The target is DNA repair protein RecO from Candidatus Kuenenbacteria.

Target sequence: MSAYYNLKAIILKRQDFREDDLLVTAYSREKGKAILQAKGAKKILSKLAGHLEPVSLSYLNVVDGRSIDQLIGAEMRQSYGKIKTNLAKLSPAGWFLNLLDQMTMENHSDPRIFQLTQKYLDFLEQESKDYEIAKLAVGFKLLHLLGLNPAAKTEVELKDEIGFIVKNNIEEIYKNKEIQINQNKLEKILNQEIQT

Starting minibinder sequence: DVASLMSILKSVFRQQRRRSGRRRRRRRNSLDDFNIDWLLNYTEARAEDRMAQSDDEEVQEELSIILELIAMIRRFRRRRR

Predicted structure:
Amino acid sequence: MSAYYNLKAIILKRQDFREDDLLVTAYSREKGKAILQAKGAKKILSKLAGHLEPVSLSYLNVVDGRSIDQLIGAEMRQSYGKIKTNLAKLSPAGWFLNLLDQMTMENHSDPRIFQLTQKYLDFLEQESKDYEIAKLAVGFKLLHLLGLNPAAKTEVELKDEIGFIVKNNIEEIYKNKEIQINQNKLEKILNQEIQT
Amino acid sequence: DVASLMSILKSVFRQQRRRSGRRRRRRRNSLDDFNIDWLLNYTEARAEDRMAQSDDEEVQEELSIILELIAMIRRFRRRRR
Repeated sequence: MSAYYNLKAIILKRQDFREDDLLVTAYSREKGKAILQAKGAKKILSKLAGHLEPVSLSYLNVVDGRSIDQLIGAEMRQSYGKIKTNLAKLSPAGWFLNLLDQMTMENHSDPRIFQLTQKYLDFLEQESKDYEIAKLAVGFKLLHLLGLNPAAKTEVELKDEIGFIVKNNIEEIYKNKEIQINQNKLEKILNQEIQT
Repeated sequence: DVASLMSILKSVFRQQRRRSGRRRRRRRNSLDDFNIDWLLNYTEARAEDRMAQSDDEEVQEELSIILELIAMIRRFRRRRR
């Protein structure tokens, strides 16, 4: 369509690229995972880098490139500052953003995955809890949205608990005693499914 | 903030020592291994941004130490793979 487009995206990671540039990996509402080049973002006078922090929700202005699309503008909309200053929050946030990066393909949009990610980061930002249940919840929900439906496999232990996780909101999941009791087993199952 | 970044590195280093000393201790949480590269990348990005924003020589020196620690941890991880 147009050589120019805009994204609402969560920044998953950044890498140095060439002398003054960044390579930015983001998950967007509009296009799913995108890998973008930000030319000159590392120069002292550039304002782009501050709007491209990992674990941020940003609006991105993009121009089609021959091999890599070019990020020409960025505006951070949510900084997730409480996540960034609390390792107990940052670790489960990073875990999920890394998982999302590894399990999604570029340019395969799924607004439900974007919404899941935004809700998870909002939860981590706003709540003070043991985040292991939230991590299990978002992990199994992601697998479900990717069509890997772990509860459907015949040999998966705890199918009912996994089914409850994929069908219910985080608040209901925290109230479910069977999930609390089986937390360690559920984590093992999740880790096995991620390796597959 | 520099203290926050150093705290991340201390946690990563502690996890690496446990894995190195008593490997295969299928400790429950894959978070230790799976997330380390992401945390190092995150810390590096934040340290580099902060160095670019600050004219304070003392802050720049502290951030340079953080970047060197990240490089050291990455070399250690490569040797253990």

Nothing here is measured; every structure and outcome is a computed prediction.

Problem: The first variant swaps binder arginine 28 to lysine and leucine 31 to tyrosine. Arg28 sits in a loop without lasting contacts, while Leu31, on helix 2, touches target Trp95. Would you expect this to help engagement?

Solution: No, predicted engagement seems unaffected, so the starting design remains the reference. Tyr31 keeps target Trp95, reaches Glu187 and Asn191, and hydrogen-bonds to Lys135, all without evident benefit.

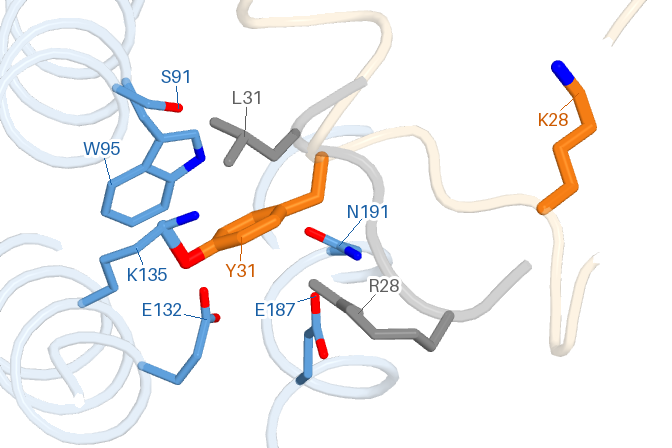
Leucine 31 to tyrosine and arginine 28 to lysine, with old side chains gray, new ones orange, and target residues including Trp95 and Lys135 blue. These views use one predicted model apiece and draw its polar contacts as dashes; some don't hold up in repeat predictions, and the text doesn't count them.

Problem: On helix 2, Leu39 touches target Leu90, and Arg46 forms a salt bridge with target Glu53. Following leucine 39 to isoleucine and arginine 46 to leucine, how does the binder compare?

Solution: It is predicted to bind worse than the reference. Ile39 adds target Ser91 and binder Arg50 takes over the bridge, but binder Ala45 leaves target Pro54. Either swap could be disturbing the helix's fit.

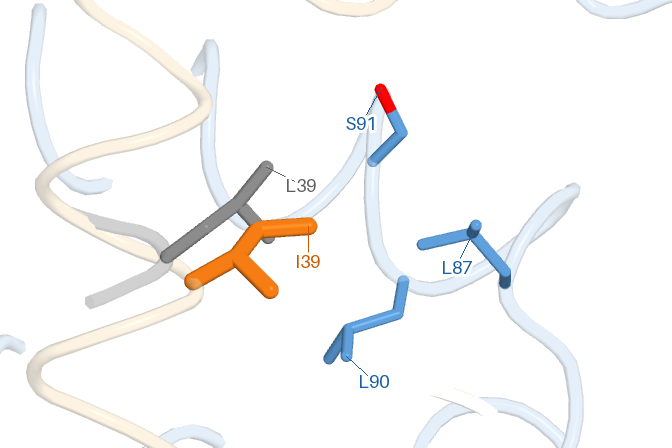
Leucine 39 to isoleucine, with target Leu87, Leu90 and Ser91.

Problem: Binder Phe34 touches target Trp95, Asn98, Leu99 and Gln102; Ala45 meets target Pro54, and Glu48 lies near target Asp16. Is swapping phenylalanine 34 to isoleucine, alanine 45 to tryptophan and glutamate 48 to tyrosine likely to be harmful?

Solution: Yes, predicted binding is far worse. Ile34 keeps only target Asn98, and Tyr48 finds no steady partner. Trp45 spreads over target Arg14 to Asp16, Leu22 and Lys42, while the binder loses target Val55 and the Glu53 bridge. Its bulk may displace the helix.

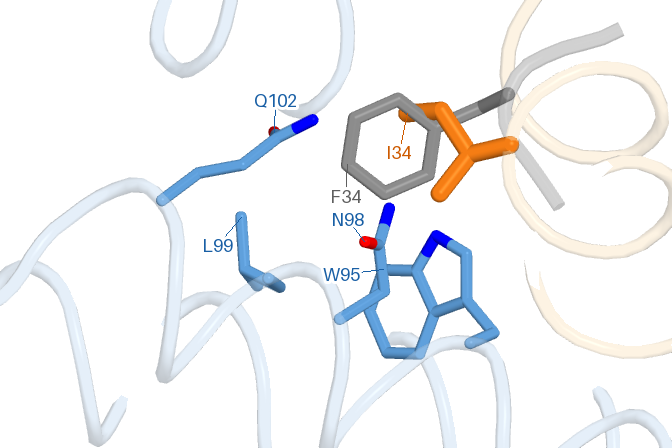
Phenylalanine 34 to isoleucine, with target Trp95, Asn98, Leu99 and Gln102.

Problem: Binder Trp38 lies against target Val55, Leu90, Gly94 and Asn98 and hydrogen-bonds to the Leu12 backbone. Binder Leu39 touches target Leu90, and Ser30 is free. Say whether swapping serine 30 to arginine, tryptophan 38 to phenylalanine and leucine 39 to isoleucine raises binding.

Solution: It doesn't; predicted binding drops sharply, and the binder cannot be placed reliably. Phenylalanine lacks tryptophan's size and hydrogen-bond donor, a plausible cause, though the other swaps may contribute.

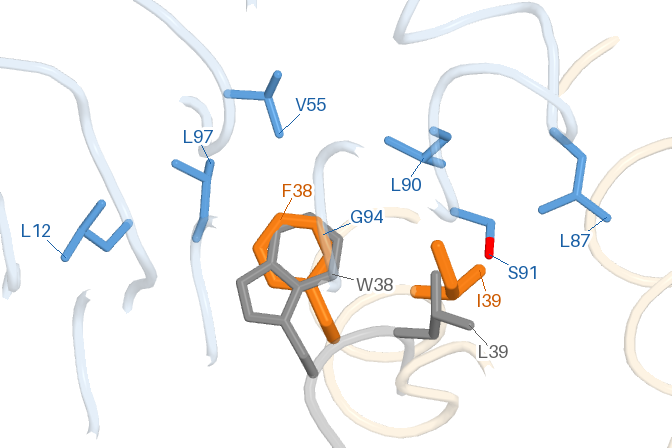
Tryptophan 38 to phenylalanine and leucine 39 to isoleucine, with target Leu12, Val55 and Leu90.

Problem: Binder Tyr42 covers target Pro54, Val55 and Leu90, while Asn29, in the binder's loop, has no regular partner. Should asparagine 29 to tyrosine with tyrosine 42 to valine be considered a gain-of-binding variant?

Solution: No, it loses heavily in the prediction. Tyr29 stays free, Val42 retains only target Pro54, and contacts shift toward target Lys84 and Thr85. Valine is probably too short to cover this hydrophobic patch.

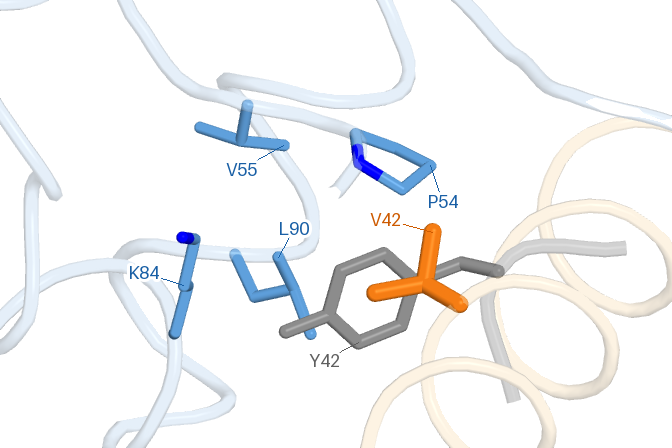
Tyrosine 42 to valine, with target Pro54, Val55 and Leu90.

Problem: Binder Leu31 touches target Trp95, and Asn41 hydrogen-bonds to the backbone of target Arg14, in a strand. Would you expect leucine 31 to alanine with asparagine 41 to phenylalanine to help?

Solution: No, it is expected to hinder engagement. Ala31 only grazes target Asn191, and Phe41 rests on target Gln15. Losing asparagine's hydrogen bond may matter, as may the reduced packing at 31.

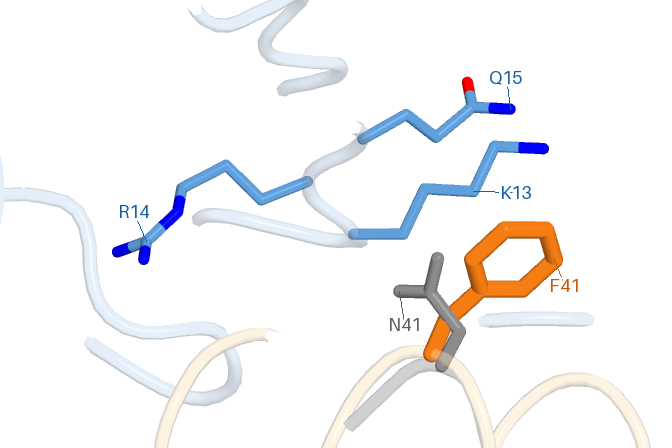
Asparagine 41 to phenylalanine, with target Lys13, Arg14 and Gln15.

Problem: Binder Leu31 meets target Trp95, and Glu48 sits near the similarly charged target Asp16. Following leucine 31 to valine and glutamate 48 to aspartate, how does binding compare?

Solution: It is predicted to be comparable. Val31 merely brushes target Trp95 and Asn191, suggesting that leucine's contact is dispensable. Asp48 preserves the like-charge pairing.

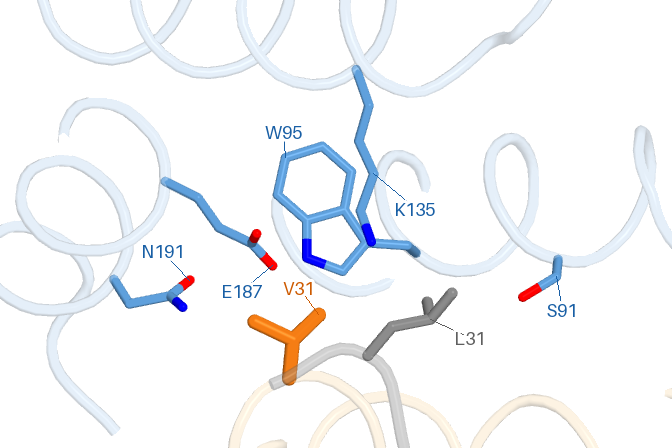
Leucine 31 to valine, with target Trp95 and Asn191.

Problem: Binder Leu31 and Phe34 share target Trp95, and Phe34 also reaches target Asn98, Leu99 and Gln102. Is leucine 31 to phenylalanine with phenylalanine 34 to isoleucine likely to be harmful?

Solution: No, the prediction is neutral. Phe31 contacts target Trp95 and Lys135, while Ile34 just skims target Ser91. Either the ring at 34 is expendable or the new one compensates.

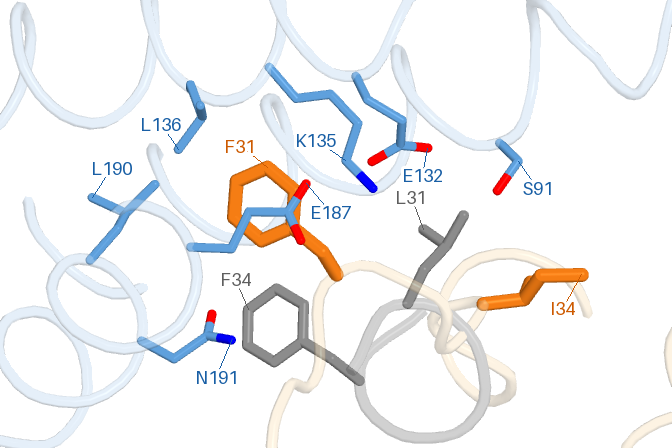
Leucine 31 to phenylalanine and phenylalanine 34 to isoleucine, the old binder overlaid on the new pose, with target Ser91 and Lys135.

Problem: Binder Tyr42 spans target Pro54, Val55 and Leu90, sharing Pro54 with binder Ala45. Say whether tyrosine 42 to leucine with alanine 45 to tyrosine raises binding.

Solution: It doesn't; it greatly lowers predicted binding. Leu42 gains target Glu53 but misses Val55, and Tyr45 hydrogen-bonds to the target Arg14 backbone. Binder Ile8 and Phe34 also lose contacts. Removing the ring at 42, adding bulk at 45, or both may unseat the binder.

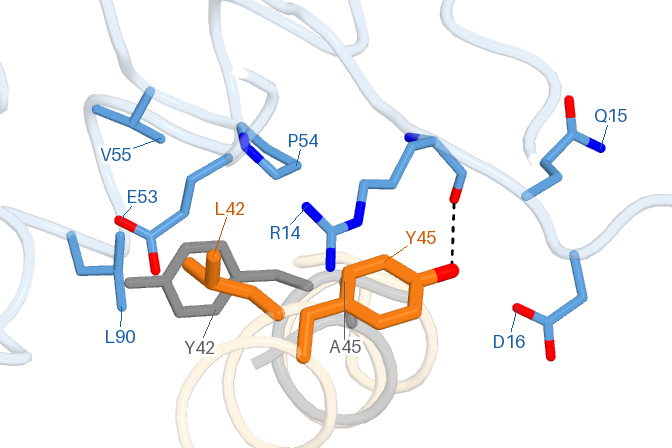
Tyrosine 42 to leucine and alanine 45 to tyrosine, with target Arg14, Pro54 and Val55.

Problem: Binder Phe34 lies on the target helix around Asn98, and Arg46 pairs with target Glu53. Should phenylalanine 34 to serine with arginine 46 to methionine be considered a gain-of-binding variant?

Solution: Yes, it gains predicted binding and becomes the reference. Ser34 hydrogen-bonds to target Asn98 and Gln102, and Met46 touches target Glu53 without a salt bridge. Binder Asn35 now bonds to target Asn98, and Leu31 reaches target Ile194. A small hydroxyl may suit those target amides, although neither swap is tested alone.

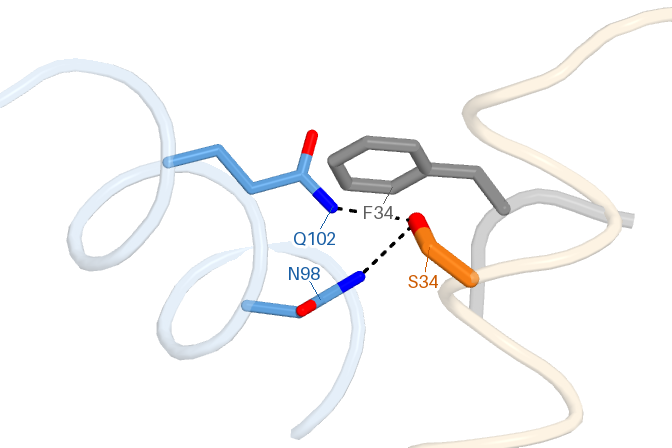
Phenylalanine 34 to serine, the old binder overlaid on the new pose, with target Asn98 and Gln102.

Problem: Binder Tyr42 covers target Pro54, Val55 and Leu90, and Met46 touches target Glu53. Would you expect tyrosine 42 to phenylalanine with methionine 46 to histidine to help?

Solution: No, it is predicted to hinder engagement. Phe42 adds target Lys84 and His46 hydrogen-bonds to target Glu53, while binder Ser34 loses its backbone bond to target Asn98. These mixed changes do not clearly explain the decline.

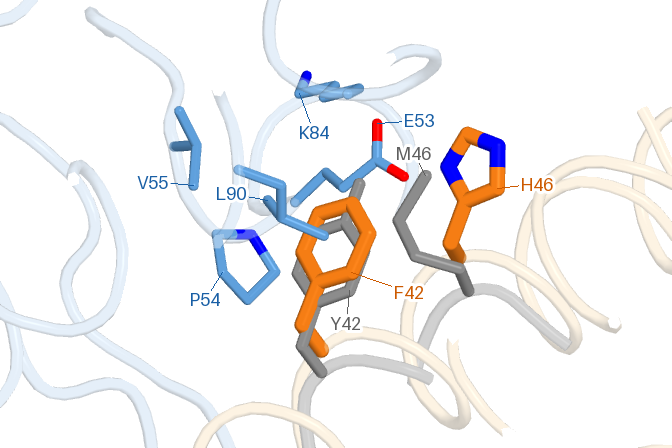
Tyrosine 42 to phenylalanine and methionine 46 to histidine, with target Glu53, Pro54 and Lys84.

Problem: Binder Ser7, on helix 1, grazes target Leu87. Trp38 bonds to target Leu12 and, like its neighbour Leu39, touches target Leu90. Following serine 7 to glycine, tryptophan 38 to proline and leucine 39 to phenylalanine, how does the binder compare?

Solution: It is predicted to bind far worse, with no dependable bound arrangement. Proline removes the large ring and, like glycine, tends to destabilize helices, so both fold and interface may suffer.

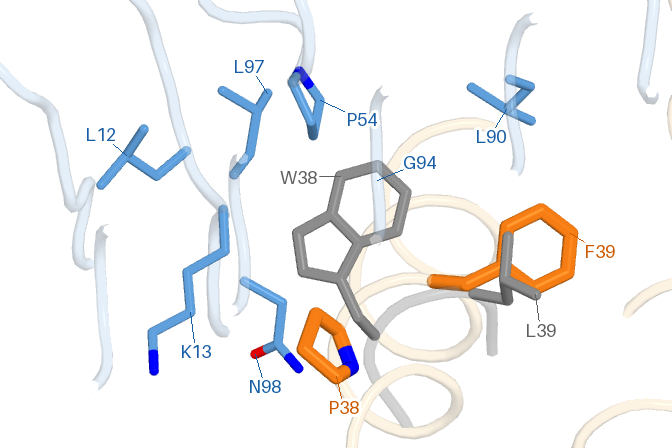
Tryptophan 38 to proline and leucine 39 to phenylalanine, overlaid on the earlier design's pose, with target Leu12, Leu90 and Gly94.

Problem: Binder Ile8, on helix 1, contacts target Leu90, and Ala52, on helix 2, brushes target Ile44. Is isoleucine 8 to tyrosine with alanine 52 to serine likely to be harmful?

Solution: Yes, harm is predicted. Tyr8 sits on target Leu87 instead, and Ser52 remains peripheral. Hydrogen bonds to target Asn98 and binder Tyr42's contact with target Val55 disappear, perhaps because the larger ring shifts the binder.

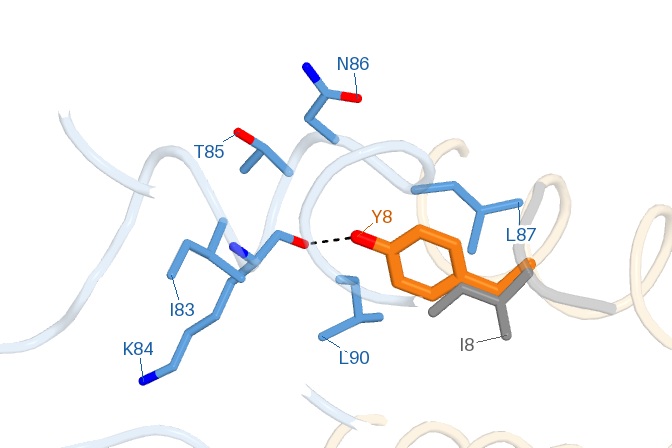
Isoleucine 8 to tyrosine, with target Leu87 and Leu90.

Problem: Binder Ser11 grazes target Leu87, Leu31 touches target Ile194, and Asn35 meets target Trp95 and bonds to Asn98. Say whether swapping serine 11 to tyrosine, leucine 31 to methionine and asparagine 35 to phenylalanine raises binding.

Solution: It does in the prediction, and all three swaps join the reference. Tyr11 rests on target Leu87, Met31 on target Leu99, Gln102 and Ile194, and Phe35 on target Ser91, Gly94 and Trp95. Together, their broader packing apparently outweighs lost hydrogen bonds at binder positions 34 and 35 and the lost contact at 39.

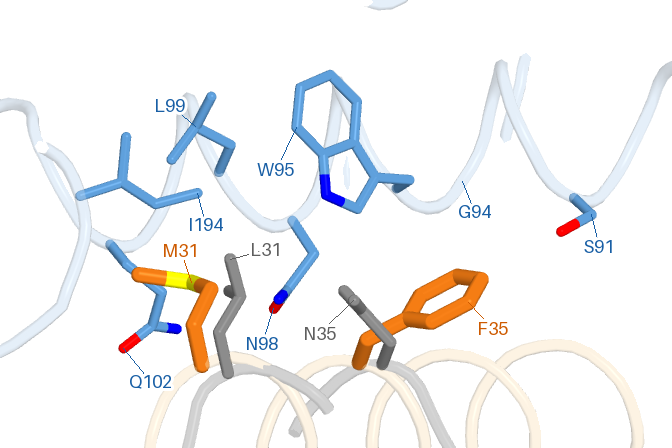
Leucine 31 to methionine and asparagine 35 to phenylalanine, with target Gly94, Trp95, Leu99 and Ile194.

Problem: Binder Tyr42 covers target Pro54, Val55 and Leu90; Ala45 touches target Pro54 and now makes a backbone hydrogen bond with target Arg14. Should tyrosine 42 to phenylalanine with alanine 45 to valine be considered a gain-of-binding variant?

Solution: No, the predicted effect is neutral. Phe42 keeps the patch and adds target Lys84, while Val45 touches both of alanine's partners without the bond. Modest growth at 45 seems tolerable.

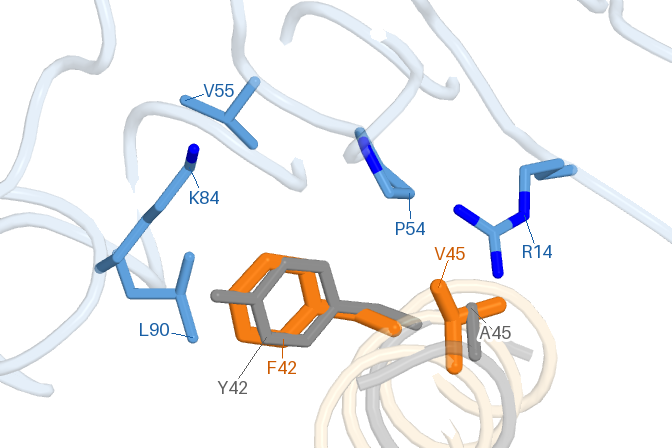
Tyrosine 42 to phenylalanine and alanine 45 to valine, with target Arg14, Pro54 and Lys84.

Problem: Binder Tyr42 occupies the same patch, while Ala47 and Glu62, on helices 2 and 3, lack steady contacts. Would you expect tyrosine 42 to phenylalanine, alanine 47 to serine and glutamate 62 to glutamine to help?

Solution: No, modelled engagement seems unaffected. Ser47 and Gln62 stay free, and Phe42 again adds target Lys84. The ring probably matters more than its hydroxyl.

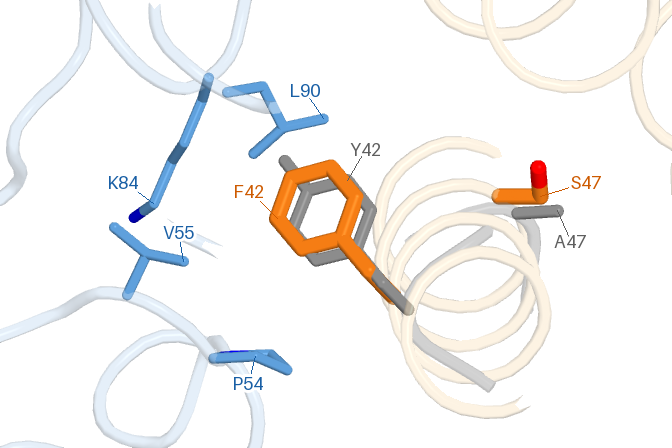
Tyrosine 42 to phenylalanine and alanine 47 to serine, with target Pro54, Val55 and Leu90.

Problem: Binder Ile8 touches target Leu90, and Glu48, near target Asp16, now forms a salt bridge with target Lys42. Is isoleucine 8 to threonine with glutamate 48 to lysine likely to be harmful?

Solution: No, it is predicted to be neutral. Thr8 only skims target Leu87 and Leu90, and Lys48 pairs with target Asp16. With both charges on offer nearby, one bridge may simply replace another.

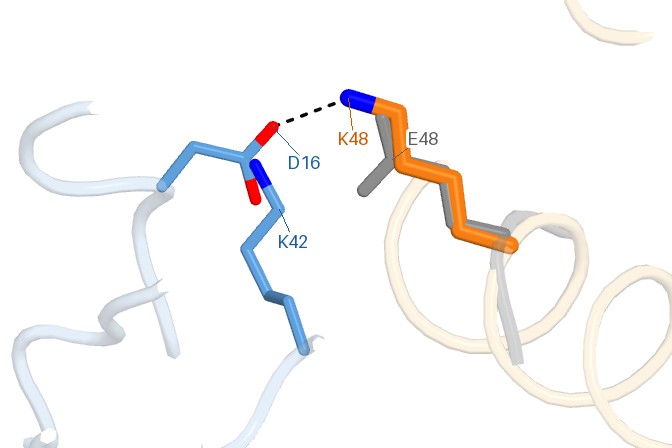
Glutamate 48 to lysine, with target Asp16 and Lys42.

Problem: Binder Arg18, on helix 1, and Arg22, in the loop, make no lasting contacts, while Tyr42 covers its hydrophobic patch. Following arginine 18 to glycine, arginine 22 to alanine and tyrosine 42 to phenylalanine, how does the binder compare?

Solution: It is predicted to bind comparably. Gly18 and Ala22 remain uninvolved, and Phe42 meets target Pro54, Val55, Lys84 and Leu90. This repeated tolerance points to binder His46 as the likelier cause of the earlier decline with Phe42.

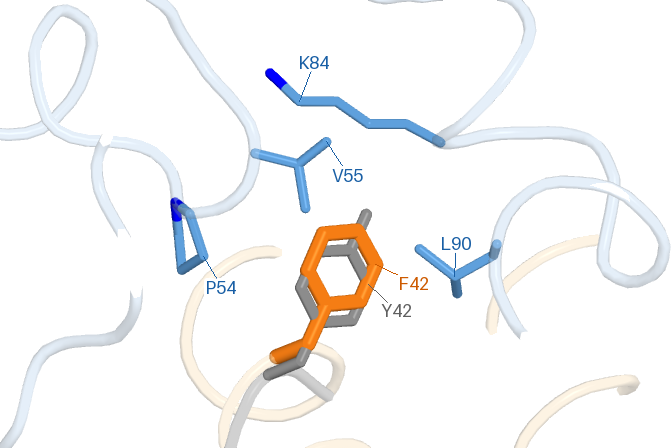
Tyrosine 42 to phenylalanine, with target Pro54, Val55, Lys84 and Leu90.

The best design carries serine 11 to tyrosine, leucine 31 to methionine, phenylalanine 34 to serine, asparagine 35 to phenylalanine and arginine 46 to methionine. It is predicted to bind far better than the start, with a confidently modelled interface.

Final sequence: DVASLMSILKYVFRQQRRRSGRRRRRRRNSMDDSFIDWLLNYTEAMAEDRMAQSDDEEVQEELSIILELIAMIRRFRRRRR

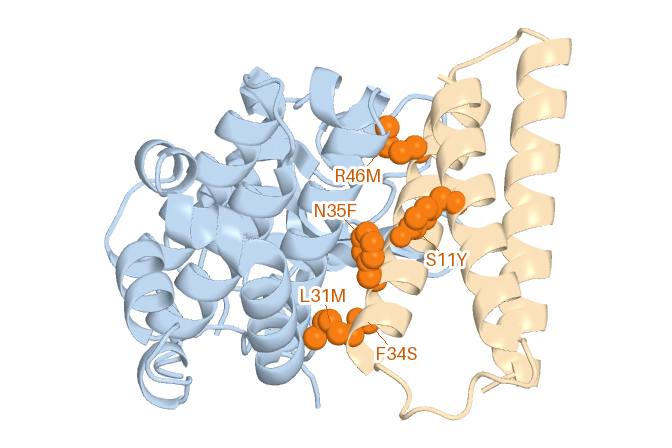
The final complex, with the target pale blue, the binder pale orange, and side chains that differ from the start as orange spheres.

The predictions favor an interface carried by binder helix 2. Its core appears to be Trp38 and Asn41, bonded to the target backbone at Leu12 and Arg14, and an aromatic ring at 42 over target Pro54, Val55 and Leu90. Against the target's helices, they favor the combined packing of binder Tyr11, Met31 and Phe35. Small, polar Ser34 together with uncharged Met46 is also preferred, so a salt bridge to target Glu53 seems unnecessary.

They also favor keeping binder position 45 small, while 48 accepts either charge. Although these lessons come from combined swaps, they argue against replacing Trp38 or Asn41, putting valine or leucine at 42, or placing large rings at 8 or 45, and they suggest caution with isoleucine at 39 and histidine at 46.